# Substitutions in a minibinder against a (+)-neomenthol dehydrogenase-like protein

The target is a (+)-neomenthol dehydrogenase-like protein from Lythraceae.

Target sequence: MAEASTILTAQRYAVVTGANKGVGFEICRLLYMKGVTVILTSRDEKKGLEAVCRLKEELSQQGSASLAGVGEVLFHQLEVTDSASIGSLVEFIESQYGKLDILVNNAGISGIVMDGNAFRRAVERAGGWVSLLTIYPLL

Starting binder sequence: MSKEDFEFPGLSDSKGNRFTLEDVEIYEEGDSTTVVVEVRVSSDILVEELLDLHEEVVELARKYGATNVFLNINID

All structures and binding changes described here are computed predictions, not laboratory measurements.

## Helix 2 and strand 3 around target R12 and I102

The first candidate carries E55D in binder helix 2, where E55 forms a salt bridge with target R12. The substitution is predicted to boost binding, and this candidate becomes the parent, the design on which further substitutions are made. D55 keeps the salt bridge with a side chain one methylene shorter. It may give up less flexibility on pairing with the arginine, though the contacts alone do not explain the gain.

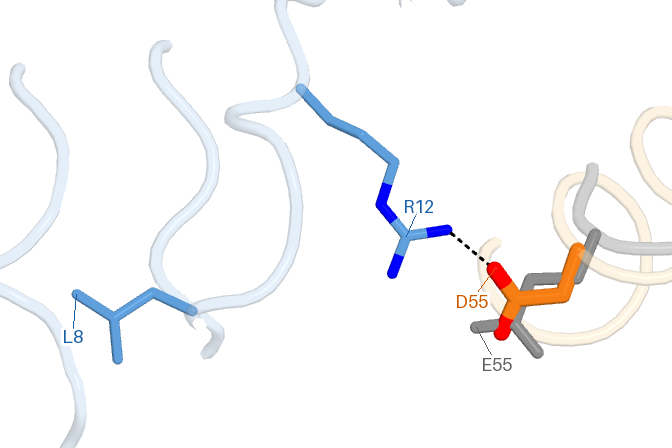
E55D with target L8 and R12, showing the old side chain in gray, the new one in orange and target residues in blue. Each close-up shows one of several predicted models, with close polar atoms joined by dashes; a bond that most other predictions lack is treated as absent in the text.

L71I alters binder strand 3, where L71 makes backbone hydrogen bonds with target D101 and L103 and rests its side chain against target I102. Predicted affinity is lower, so the parent keeps L71. Isoleucine preserves the hydrogen bonds but loses the contact with I102. Both residues are hydrophobic and equal in size, which suggests that branching next to the backbone gives the wrong shape for this spot.

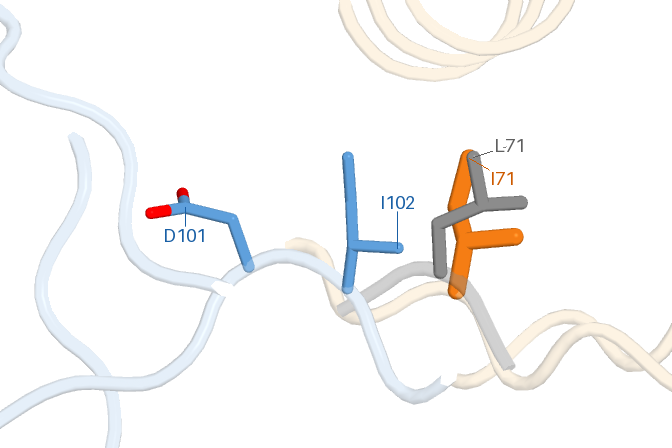
L71I beside target D101 and I102.

In helix 2, L51S replaces a leucine that lies against target R12, L31, K34 and V36 and hydrogen-bonds to R12 through its backbone. By the model, this candidate is far less likely to bind, and it is dropped. S51 touches target L30 and hydrogen-bonds to K34. Meanwhile binder E48 loses its salt bridge to K34, and binder E29 loses its hydrogen bonds to the backbone of target W129 and V130. A small polar side chain probably cannot fill the largely nonpolar space that leucine occupies.

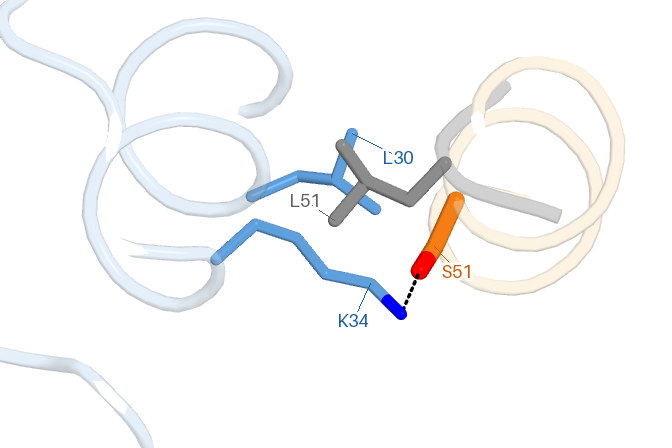
L51S with target L30 and K34, the parent overlaid on the new pose.

L71E puts a charge on the strand 3 residue that pairs with target D101 and L103 and contacts I102. This is predicted to diminish binding greatly, and the parent stands. The backbone pairing survives, but the I102 contact goes. Binder L51 and H54 also stop packing against target R12, and binder I75 leaves target I27. As with isoleucine, the lost packing may matter, here probably compounded by placing a carboxylate near a hydrophobic side chain and the acidic D101.

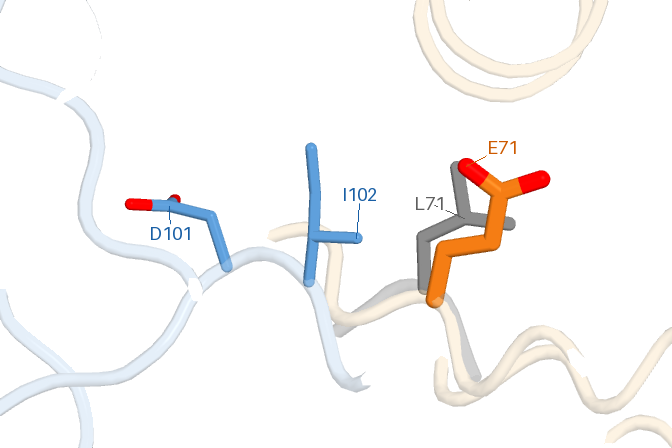
L71E beside target D101 and I102.

The next candidate, H54L, changes a helix 2 histidine that hydrogen-bonds to target R12 and sits against R12, D101 and I102. Its predicted affinity is much lower, and H54 stays. The binder adopts a different pose, in which L54 meets target I27 and L30. Leucine has no side-chain hydrogen-bonding group, so the histidine's polar ring may be part of what sets the helix in place.

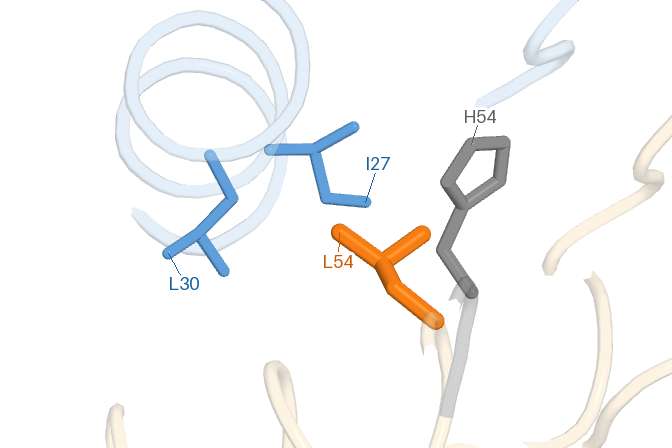
H54L with target I27 and L30, the parent overlaid on the new pose.

## Strand 3 along target L100 to N105

I73A shortens a strand 3 side chain that contacts target I102 and V104, at a position whose backbone pairs with target L103 and N105. Predicted affinity is essentially unchanged, and the parent is retained. A73 gives up the side-chain packing but holds the backbone hydrogen bonds, while binder I75 gains a contact with N105. The position appears to contribute mainly through its backbone, although the new contact may offset a loss.

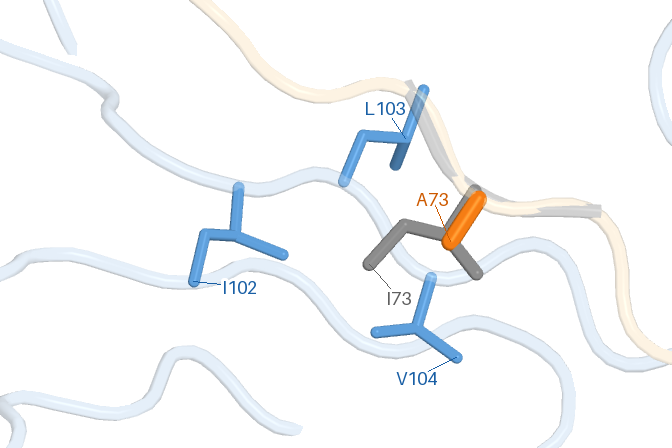
I73A with target I102, L103 and V104.

On the same strand, F70L replaces an aromatic ring that touches target L100, D101, I102, L103, F119 and W129. The candidate is more likely to bind, by the model, and the parent is now E55D+F70L. L70 keeps L100, D101, I102 and W129 but no longer reaches L103 or F119. Elsewhere, binder Y27 gains a contact with target R120, and binder I73 loses its contact with I102. The smaller hydrophobic side chain may fit with less strain, even though it touches less of the target.

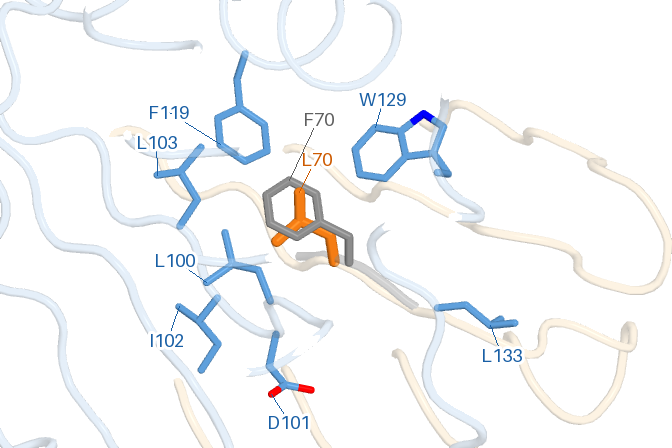
F70L among target L100, D101, I102, L103, F119, W129 and L133.

## Helix 2 and the binder's strands

V58A trims a helix 2 valine that has no consistent contact with the target. The substitution is predicted to diminish binding and is not kept. A58 makes no lasting contact either, though binder E29 stops packing against target W129. Direct contacts do not explain the result; valine may support the binder's own fold and so help position other residues.

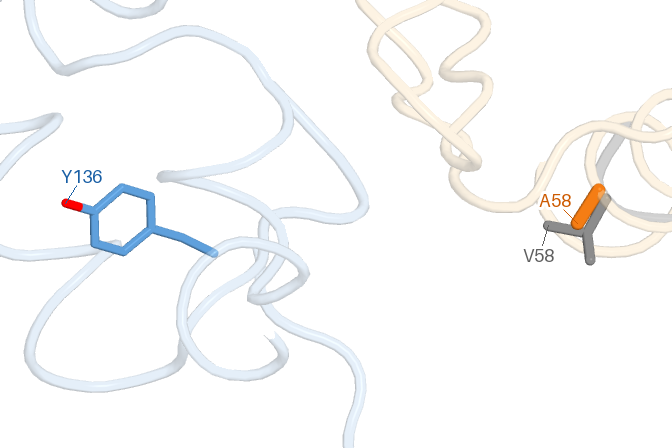
V58A with target Y136.

At the end of strand 3, I75D replaces an isoleucine that lies against target I27, V104 and N106 and pairs with the backbone of N105. The model makes this candidate much less likely to bind, and it is set aside. The binder cannot be placed reliably, so no contacts can be assigned to D75. A likely cause is the cost of taking a carboxylate out of water to sit beside the nonpolar I27 and V104.

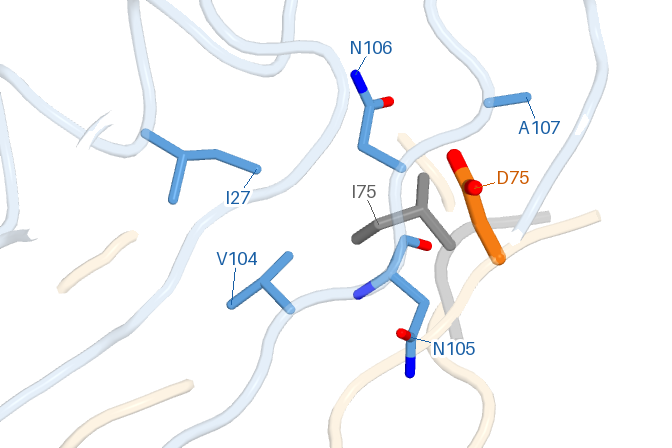
I75D overlaid on the parent's pose, with target I27, V104, N105, N106 and A107.

V36I adds a carbon to binder V36, a strand 2 residue that touches target W129. Predicted binding stays about level, so the parent keeps its valine. I36 rests on the same tryptophan and finds no new partner. The broad indole ring seems to accommodate either branched hydrophobic residue.

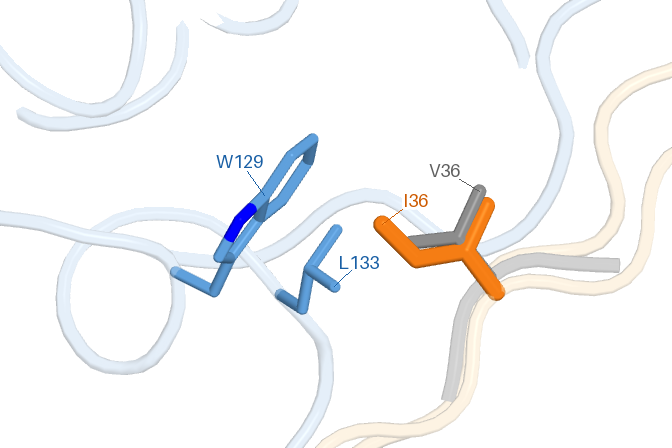
Binder V36I with target W129 and L133.

Back on strand 3, I73R replaces a residue that, in this parent, contacts target V104 and makes backbone hydrogen bonds with L103 and N105. Predicted affinity falls sharply, and the candidate is discarded. No dependable arrangement of the complex emerges. Since alanine is tolerated here in the earlier parent, losing isoleucine is unlikely to be the main problem. More plausibly, a long, charged side chain cannot fit against this hydrophobic surface while the strands stay paired.

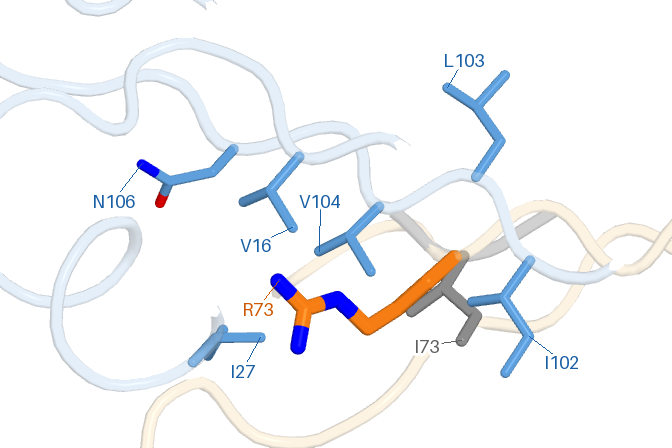
I73R overlaid on the parent's pose, with target V16, I27, I102, L103, V104 and N106.

L70Q puts a polar amide in place of the strand 3 leucine that contacts target L100, D101, I102 and W129. This candidate is less likely to bind, by the model, and L70 remains. Q70 touches L100 and hydrogen-bonds to W129. Binder E25 gains a salt bridge to target R120, and binder N72 meets target L103. However, binder Y27 comes away from W129, and binder E29 loses both its contact with target G128 and its hydrogen bond to the W129 backbone. The new interactions apparently do not repay the lost nonpolar packing.

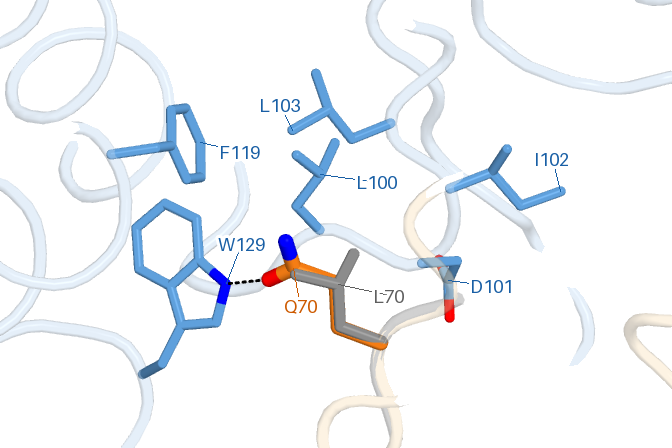
L70Q among target L100, D101, I102, L103, F119 and W129.

With I75V, the strand 3 side chain that meets target I27, V104 and N106 becomes one carbon smaller. The model sees little difference in binding, and the parent is unchanged. V75 retains the backbone pairing with target N105 and the contact with N106, but falls short of I27 and V104. Taken with I75D, this suggests that nonpolar character matters more here than the full reach of isoleucine.

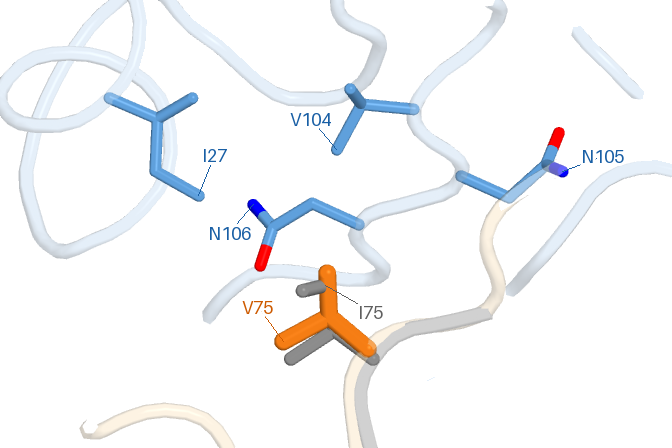
I75V with target I27, V104, N105 and N106.

## Strand 2 and the helices

S32P changes a strand 2 serine that only grazes target L133. Predicted affinity is lower, and the serine is kept. P32 brushes target V130 and the pose shifts. Binder Y27 loses target W129, while binder E29 loses target G128 and its hydrogen bond to the W129 backbone. Proline restricts the backbone and lacks an amide hydrogen, so it may distort strand 2 and displace these neighbors on strand 1.

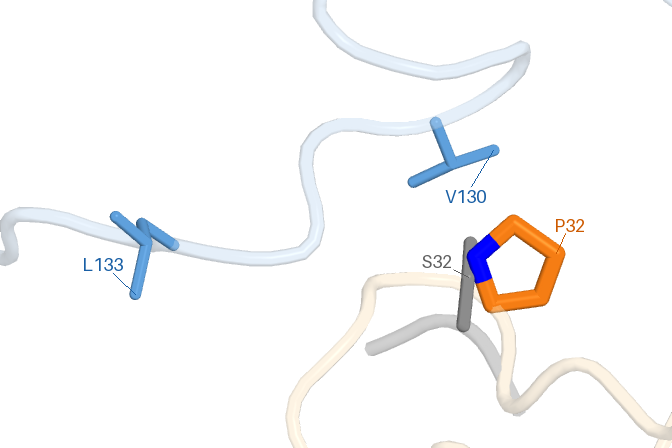
S32P with target V130 and L133.

L51V places a shorter hydrophobic residue in helix 2, where leucine contacts target R12, L31, K34 and V36. It is predicted to diminish binding and is not carried forward. V51 reaches only K34, and binder E48 loses its salt bridge to that lysine, as it does with L51S. Both substitutions point to a need for leucine's length, with hydrophobicity alone being insufficient. Valine's weaker preference for helices may add to the cost.

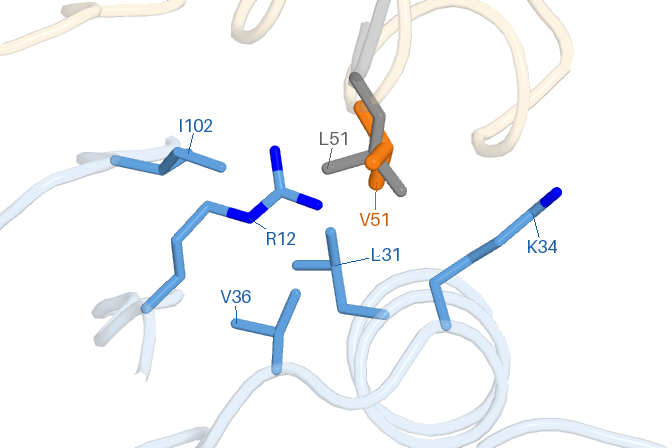
L51V with target R12, L31, K34, V36 and I102.

In helix 1, P9A replaces a proline that makes no persistent contact with the target. The candidate is about as likely to bind as the parent, by the model, so P9 stays. A9 also has no regular partner on the target, which fits a position that contributes little to the interface.

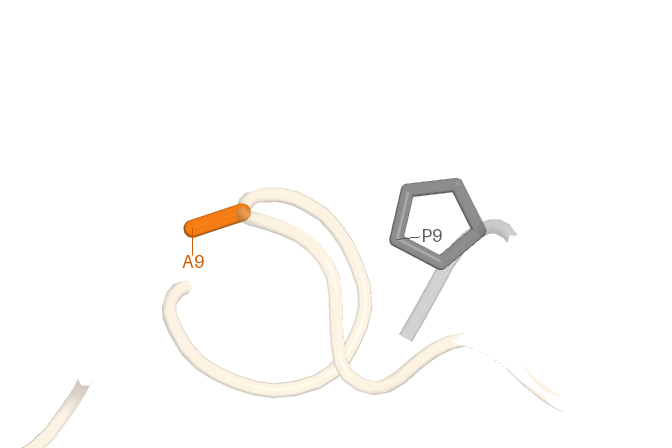
P9A with the parent overlaid on the new pose and no target residue near enough to draw.

## The interface as a whole

The best design is E55D+F70L. Its predicted affinity is higher than that of the starting binder, and its interface is modelled with confidence.

Final binder sequence: MSKEDFEFPGLSDSKGNRFTLEDVEIYEEGDSTTVVVEVRVSSDILVEELLDLHDEVVELARKYGATNVLLNINID

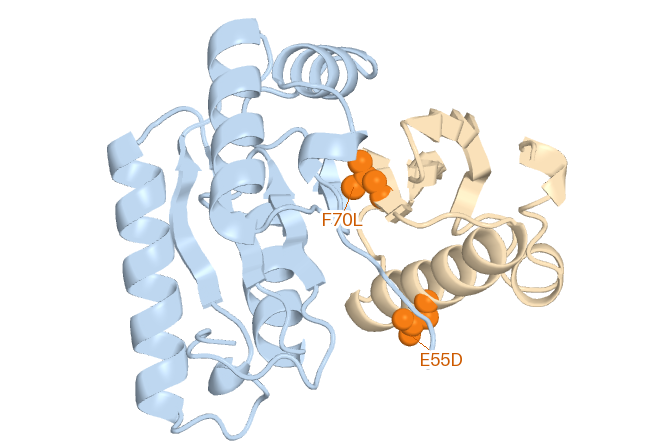
The final complex, with the target in pale blue, the binder in pale orange and the substituted side chains D55 and L70 as orange spheres.

The predictions favor a binder whose strand 3 pairs with the backbone of target D101, L103 and N105 through positions 71, 73 and 75, with nonpolar side chains at each. Position 71 prefers leucine, which reaches target I102. Position 73 accepts isoleucine or alanine, and position 75 isoleucine or valine. At position 70, facing target L100 and W129, leucine is favored over both the larger phenylalanine and the polar glutamine.

On helix 2, the favored residues are leucine at 51 against target L31 and V36, histidine at 54 hydrogen-bonded to target R12, and aspartate at 55 paired with the same arginine. Binder E48 adds a salt bridge to target K34. Binder Y27, E29, T34 and V36 gather around target W129, and isoleucine serves about as well as valine at 36.

The predictions argue most strongly against the charged residues tried at 71, 73 and 75, serine at 51 and leucine at 54. They also disfavor trading leucine for a beta-branched residue at 51 or 71. Positions with little or no target contact need care too, since proline at 32 and alanine at 58 each lower predicted affinity.